Engineer: The target is a DUF35 domain-containing protein from Actinomycetes: MSASPTPAVARQVGAAWTQRHGERTTLTVTVCRACAGRWFPPRDTCSTCASDDVEDVTSDTRGTVYASSVVRTAPRGFQAPYVLAYVDISGVRILAHSPSSDRALTPGTEVELTVAPIADSAEGAVLSYAVTPIDDQPAPSGEQR

The starting design is a 70-residue minibinder: GFLEELEKELKKVYRKYGFLDLFGQYMAIARELFEGFPEEAPETPEEQKEFAKRYAEDIEKELIKVKKPQ

Modelled complex:
């Protein structure tokens, strides 16, 4: 069966933890009411103090790169090389792909959450929550600067 | 299997750089990916071990992180 010219979506990694509100993307973060620790992905039990007294909250849409690397050895269907980013958002450190990037992101770079393709499969594209560096310049346009 | 080999190699890198709190996140994502696409995993145990080692080496080789302030 041939692939279509416009790839269908086969699945989304972390769909249960990702919210889309128009173009805004947020993640679900767990907060422990006992020790105030925060985690991602969401958990029913605090990873620090083992309390079950936890709640889920919605993350900010932006964060700051703590660390980044590039993966060059990837399974079939992944677009290697691809960038991984370890991003501080809403008091947690989140691992996410940065598919729009072609090199490791400098620590301190501001990013925003999005949903983007990270792999292709026979059934279509695999989407995931991801991060994109924030471009504080206007979109390139020669007619209105 | 493959996820176990990946877990072994990534844990070494994540422990070395103080990323153990992120290790669980990666394994949750990897499980979701590779349980959904088992044909994308390397086929033999030897290939799985080699892939996991190279994957972890890629992450470590080009890792850029915040340095501690003085």
């Amino acid at each position: 069966m041939s692939a279509s010219p416009t790839p269908a979506v086969a699945r989304q990694v972390g769909a249960a933890w990702t919210q889309r509100h128009g173009e805004r993307t947020t993640l679900t973060v767990t907060v422990c009411r006992a020790c105030a620790g925060r985690w991602f992905p969401p958990r029913d039990t605090c990873s620090t103090c083992a309390s079950d007294d936890v709640e889920d909250v919605t993350s900010d849409t932006r964060g700051t790169v703590y660390a980044s690397s590039v993966v060059r050895t990837a399974p079939r269907g992944f677009q290697a090389p691809y960038v991984l980013a370890y991003v501080d958002i809403s008091g947690v450190r989140i691992l996410a792909h940065s598919p729009s990037s072609d090199r490791a992101l400098t620590p301190g770079t501001e990013v925003e959450l999005t949903v983007a393709p990270i792999a292709d499969s026979a059934e279509g594209a695999v989407l995931s929550y991801a991060v994109t560096p924030i471009d504080d310049q206007p979109a390139p346009s020669g007619e209105q600067r | 299997g493959f996820l176990e080999e990946l877990e072994k190699e990534l844990k070494k890198v994540y422990r070395k750089y103080g990323f153990l709190d992120l290790f669980g996140q990666y394994m949750a994502i990897a499980r979701e990916l590779f349980e959904g696409f088992p044909e994308e995993a390397p086929e033999t145990p030897e290939e799985q071990k080699e892939f996991a080692k190279r994957y972890a080496e890629d992450i470590e080789k080009e890792l850029i992180k915040v340095k501690k302030p003085q």

How does it sit?

Analyst: The structures and binding effects here all come from computational prediction, so they are plausible estimates rather than measurements. The binder's second helix lies against target Val13, Pro41 and Arg93 to Leu95. Its third helix follows the target strand running from Tyr66 and the loop beyond it, as far as Pro75.

Engineer: What does p.Tyr26His do, in the second helix?

Analyst: It is predicted to bind far better and becomes the current lead. Both rings rest on target Leu95, which binder Ile29 now reaches too. The smaller ring may let the helix settle more comfortably, though the contacts hardly explain so large a gain.

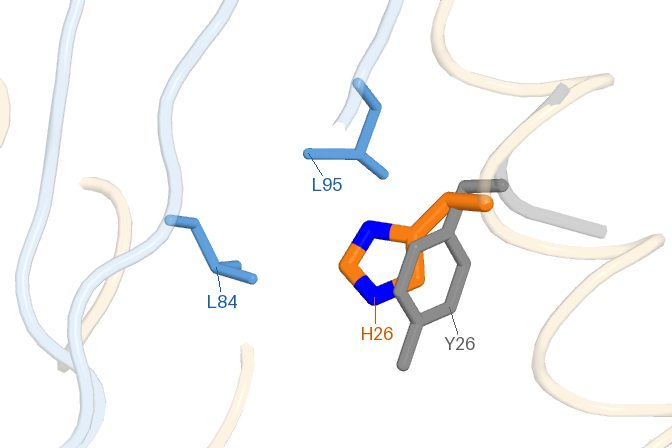
The p.Tyr26His site beside target Leu84 and Leu95, with the old side chain gray, the new one orange and target residues blue. Dashes in these pictures mark polar contacts in a single prediction; the text goes by what most predictions agree on, which may be fewer bonds.

Engineer: And p.Phe51Pro, in the third helix?

Analyst: This mutation is predicted to diminish binding, so it is dropped. Phenylalanine covers target Thr73, Ala74 and Pro75, whereas proline makes no lasting contact. Lacking a backbone NH, proline may also disturb the helix.

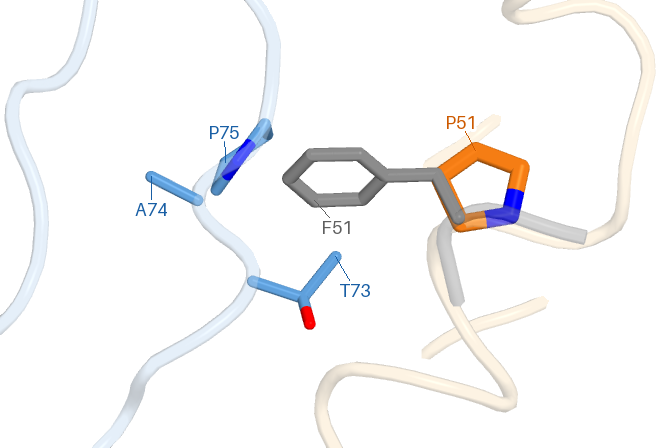
Mutation p.Phe51Pro beside target Thr73, Ala74 and Pro75.

Engineer: What about p.Glu32His, in the second helix?

Analyst: It is predicted to bind worse than the current lead. Histidine still touches target Val13, but the hydrogen bonds to target Arg11 and the Gly14 backbone disappear. Glutamate's carboxylate is probably the better partner for that backbone.

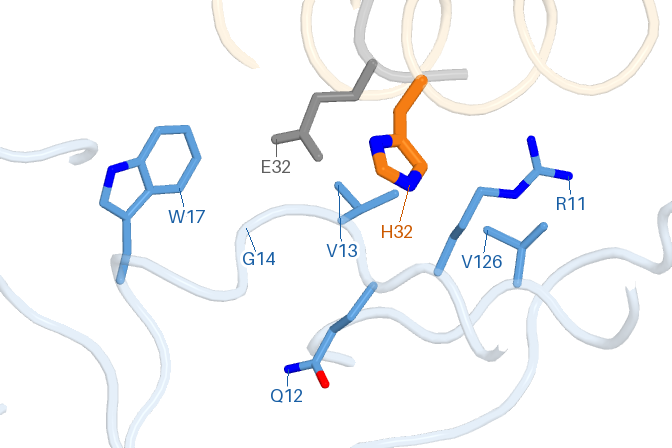
Mutation p.Glu32His near target Arg11, Val13 and Gly14.

Engineer: How do p.Phe34Ala and p.Asp58Leu fare together, in the second and third helices?

Analyst: The pair is predicted to diminish binding. Alanine cannot reach target Pro75 as phenylalanine does, and leucine only grazes target Arg72 and Thr73, where aspartate forms hydrogen bonds. Either loss could be responsible, and neither mutation is kept.

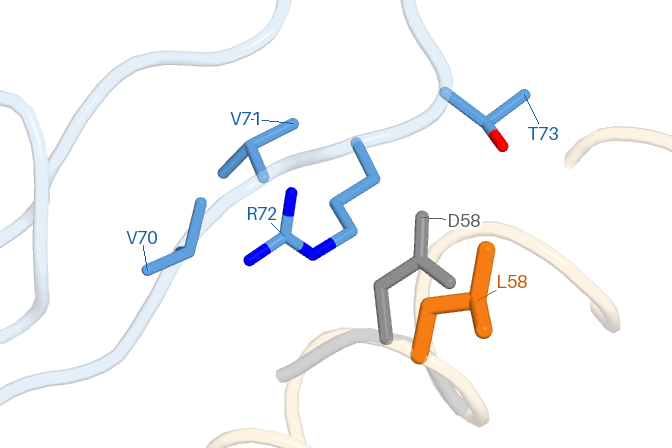
Mutation p.Asp58Leu along target Val70 to Thr73.

Engineer: What happens with p.Tyr55Arg, in the third helix?

Analyst: That variant is predicted to bind worse. Arginine preserves both the packing on target Val71 and the hydrogen bond to target Tyr82, so its own contacts offer no explanation. A flexible chain may be costlier to hold in place than a ring.

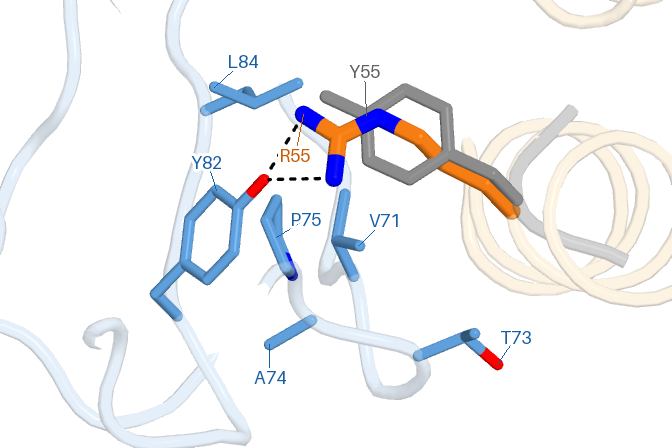
Mutation p.Tyr55Arg near target Val71 and Tyr82.

Engineer: And p.Val66Thr, late in that helix?

Analyst: It is predicted to diminish binding. Valine touches target Pro107, while the similarly sized but more polar threonine meets target Ala67 instead. Elsewhere, binder Ile59 leaves target Leu84 and binder Glu62 loses its salt bridge to target Arg72, suggesting that the helix shifts.

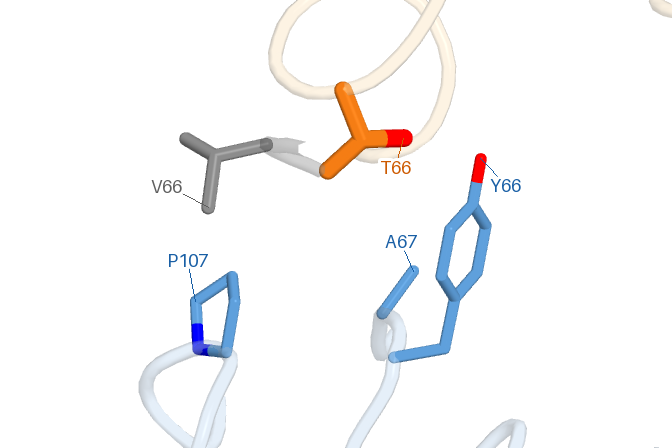
Mutation p.Val66Thr beside target Tyr66, Ala67 and Pro107.

Engineer: What does p.Glu62Leu do, in the same helix?

Analyst: This step is predicted to boost binding greatly, and the mutation joins p.Tyr26His in the current lead. Glutamate lies against target Ser69 and Val70 and pairs with Arg72. In a shifted pose, leucine rests on target Ala67, Ser68, Ser69 and Tyr86. Covering that strand surface with a nonpolar side chain seems worth more than the salt bridge.

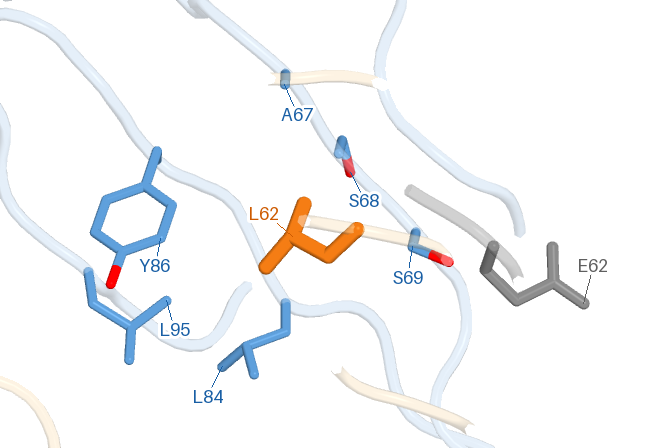
Mutation p.Glu62Leu near target Ala67, Ser68, Ser69 and Tyr86, with the old binder laid onto the new pose.

Engineer: How about p.His26Asn with p.Glu40Leu, in the loop after the second helix?

Analyst: Predicted binding is about unchanged, so the current lead stands. Asparagine keeps histidine's contact with target Leu95. Leucine trades a salt bridge to target Arg11 for packing on Ala119 and a hydrogen bond between its backbone and that of target Arg76. The mutations could each be neutral or could cancel out.

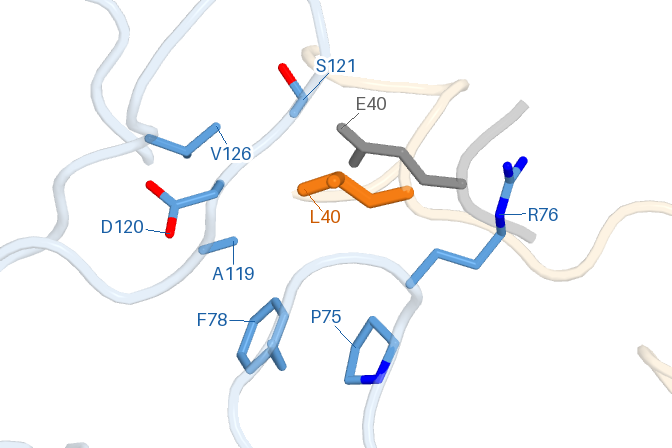
Mutation p.Glu40Leu near target Arg76 and Ala119.

Engineer: Back in the second helix, what about p.Glu32Ile?

Analyst: It is predicted to bind worse. Isoleucine retains the contact glutamate now has with target Trp17, but loses target Val13 and the hydrogen bond to Gly14. Its hydrocarbon side chain has no way to make that bond.

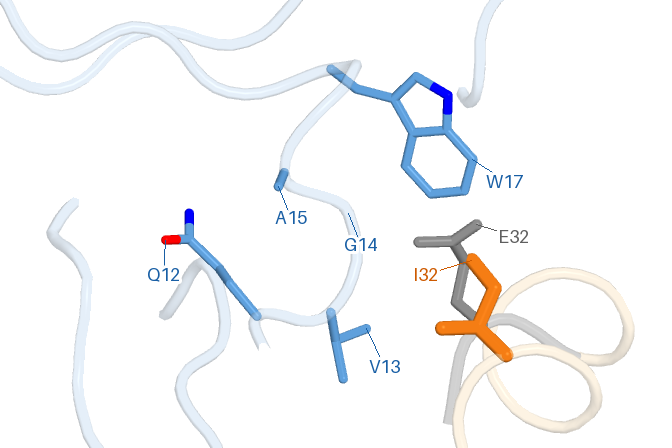
Mutation p.Glu32Ile beside target Val13, Gly14 and Trp17.

Engineer: And p.Asp58His, in the third helix?

Analyst: Histidine there is predicted to diminish binding. It still hydrogen-bonds to target Thr73 and the Arg72 backbone, but misses aspartate's bond to the Thr73 backbone. A compact carboxylate probably fits this loop more closely.

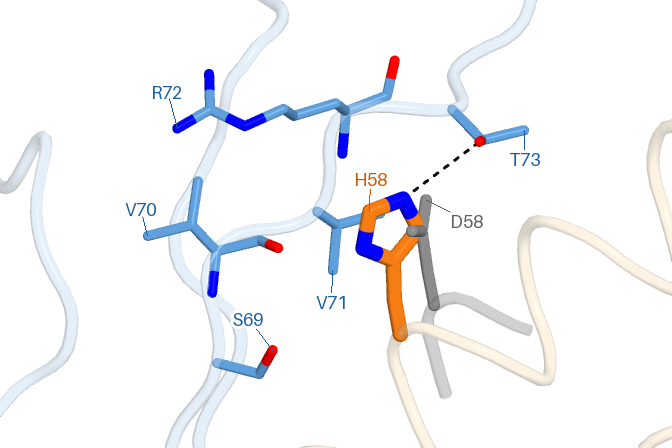
Mutation p.Asp58His beside target Val71, Arg72 and Thr73.

Engineer: What comes of p.Phe51Tyr?

Analyst: The variant is predicted to bind worse. Tyrosine covers the same target stretch, Thr73 to Pro75, so the contacts leave this unexplained. Its added hydroxyl may lose some water without gaining a partner.

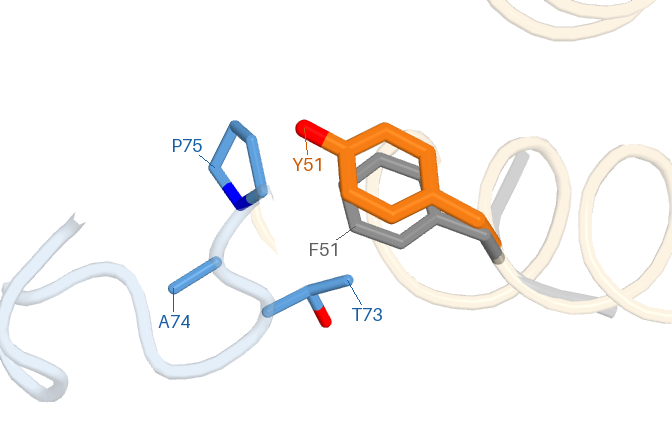
Mutation p.Phe51Tyr beside target Thr73, Ala74 and Pro75.

Engineer: How about p.Ile59Trp with p.Lys65Ala, both in the third helix?

Analyst: Together they are predicted to diminish binding sharply. Isoleucine only brushes target Val71 and Leu84, whereas tryptophan presses on Leu84, Tyr86 and Leu95. Alanine gives up lysine's hydrogen bond to the target Ser68 backbone. Crowding by the large ring, the missing bond or both could be the cause.

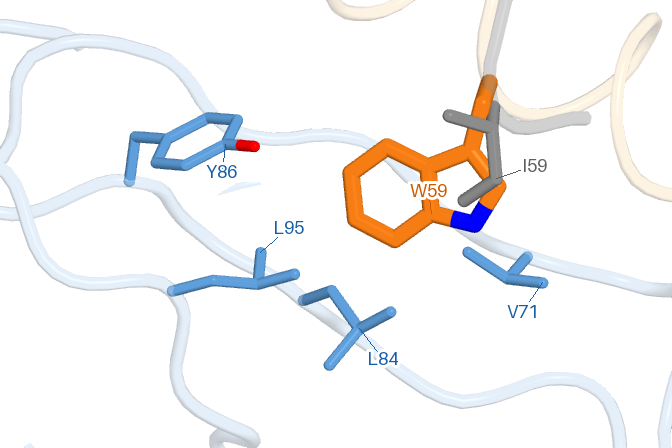
Mutation p.Ile59Trp among target Val71, Leu84, Tyr86 and Leu95.

Engineer: And p.Glu32Ser with p.Phe51Asn?

Analyst: This combination is predicted to bind worse. Serine keeps target Val13 and the Gly14 hydrogen bond and adds a backbone bond to target Arg11, but loses Trp17. Asparagine merely skims target Thr73, leaving Ala74 and Pro75. Losing the ring is a plausible cause, though this step does not isolate it.

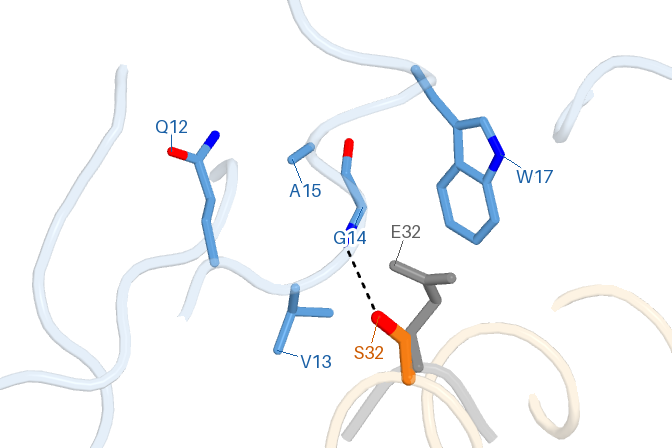
Mutation p.Glu32Ser near target Val13, Gly14 and Trp17.

Engineer: What about p.Glu40Trp in the loop, with p.Gln70Ile at the binder's tail?

Analyst: The design is predicted to bind about as well as the current lead, and neither mutation is kept. Tryptophan gives up the salt bridge to target Arg11, lies on target Phe78, Ala119 and Val126, and bonds to the backbones of Arg76 and Asp120. Isoleucine loses glutamine's faint touch on target Pro107. A broader footprint need not improve the prediction.

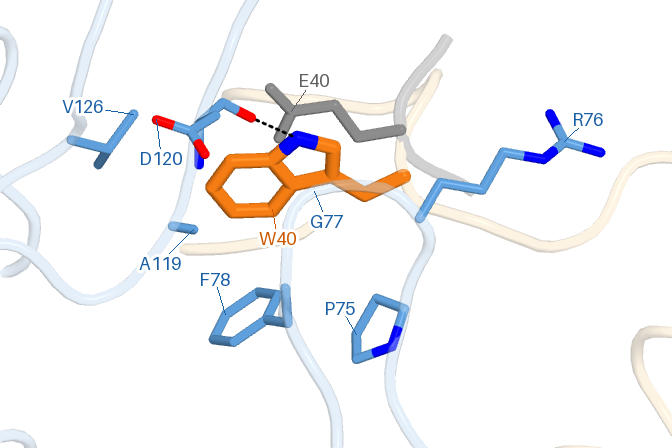
Mutation p.Glu40Trp among target Arg76, Phe78, Ala119, Asp120 and Val126.

Engineer: And p.Glu40Leu with p.Pro69Asn, at the end of the third helix?

Analyst: This pair is predicted to boost binding, and both enter the current lead. Leucine again exchanges target Arg11 for Ala119 and the Arg76 backbone. Proline simply rests on target Tyr66, while asparagine, which can donate hydrogen bonds, also bonds to it. Since p.Glu40Leu makes no net difference alongside p.His26Asn, its partner seems to matter, but neither mutation appears alone.

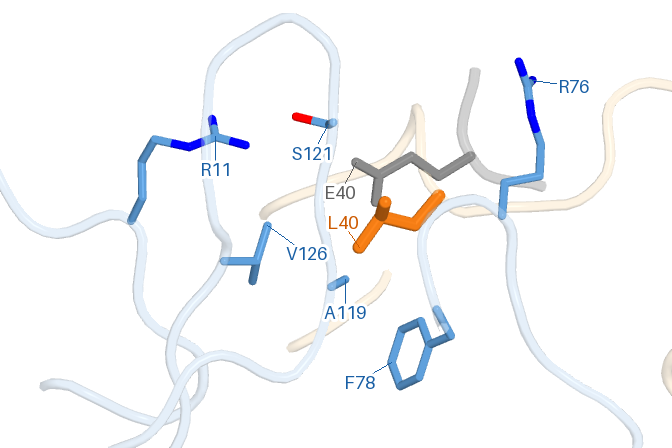
Mutation p.Glu40Leu near target Arg11, Arg76 and Ala119.

Engineer: What does p.Ala28Met do, in the second helix?

Analyst: It is predicted to leave binding much the same, so alanine stays. Methionine keeps the contact with target Pro41 and extends to target Arg43. That extra reach may only just repay the cost of ordering a long side chain.

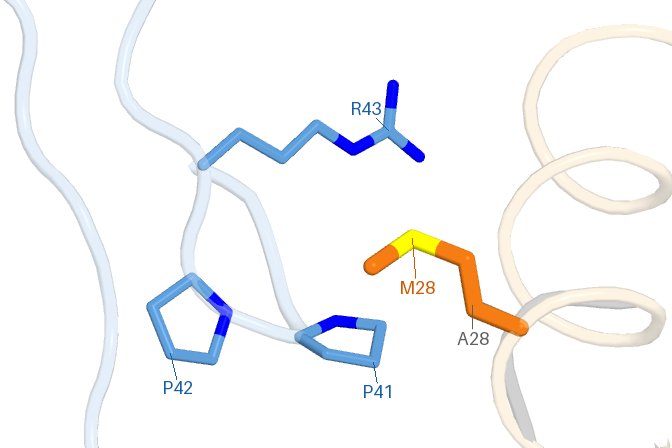
Mutation p.Ala28Met beside target Pro41, Pro42 and Arg43.

Engineer: And p.Glu39Asp, in the loop?

Analyst: Predicted binding is again about level, and glutamate stays. Both acids touch target Ser121. The shorter aspartate loses the salt bridge to target Arg11, but bonds to the target Ala122 backbone and avoids the like charge of target Glu123. These changes may offset each other.

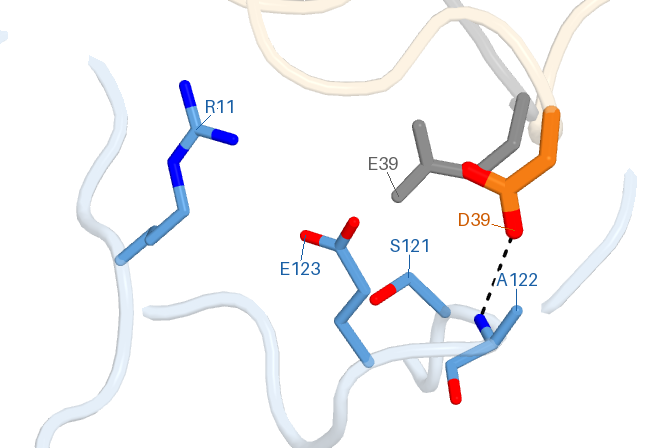
Mutation p.Glu39Asp among target Arg11, Ser121, Ala122 and Glu123.

Engineer: Which design comes out best overall?

Analyst: The one carrying p.Tyr26His, p.Glu40Leu, p.Glu62Leu and p.Pro69Asn, which is predicted to bind far better than the start: GFLEELEKELKKVYRKYGFLDLFGQHMAIARELFEGFPELAPETPEEQKEFAKRYAEDIEKLLIKVKKNQ

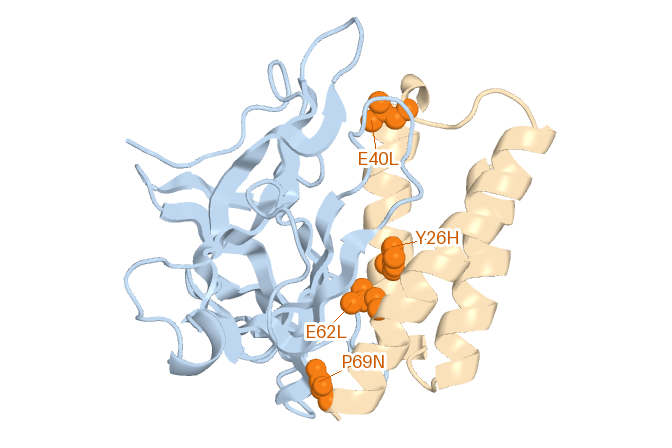
The whole final complex, with the target pale blue, the binder pale orange and side chains that differ from the start as orange spheres.

Engineer: So what does this target want from a binder?

Analyst: The predictions most clearly favor histidine over tyrosine at binder position 26, against target Leu95, and nonpolar leucine at 62, over target Ala67 to Ser69 and Tyr86. They also favor keeping binder Phe51 on the target's Thr73 to Pro75 loop, binder Asp58 bonded to the backbone of target Arg72 and Thr73, and binder Glu32 by target Val13, Gly14 and Trp17. Tyrosine is preferred to arginine at binder position 55, and valine to threonine at 66. Binder Leu40 and Asn69 are favored as a pair, while positions 28 and 39 tolerate the changes tried.

The predictions argue against removing or hydroxylating the ring of binder Phe51, giving up the hydrogen bonds that positions 32 and 58 make to the target backbone, and combining tryptophan at 59 with alanine at 65.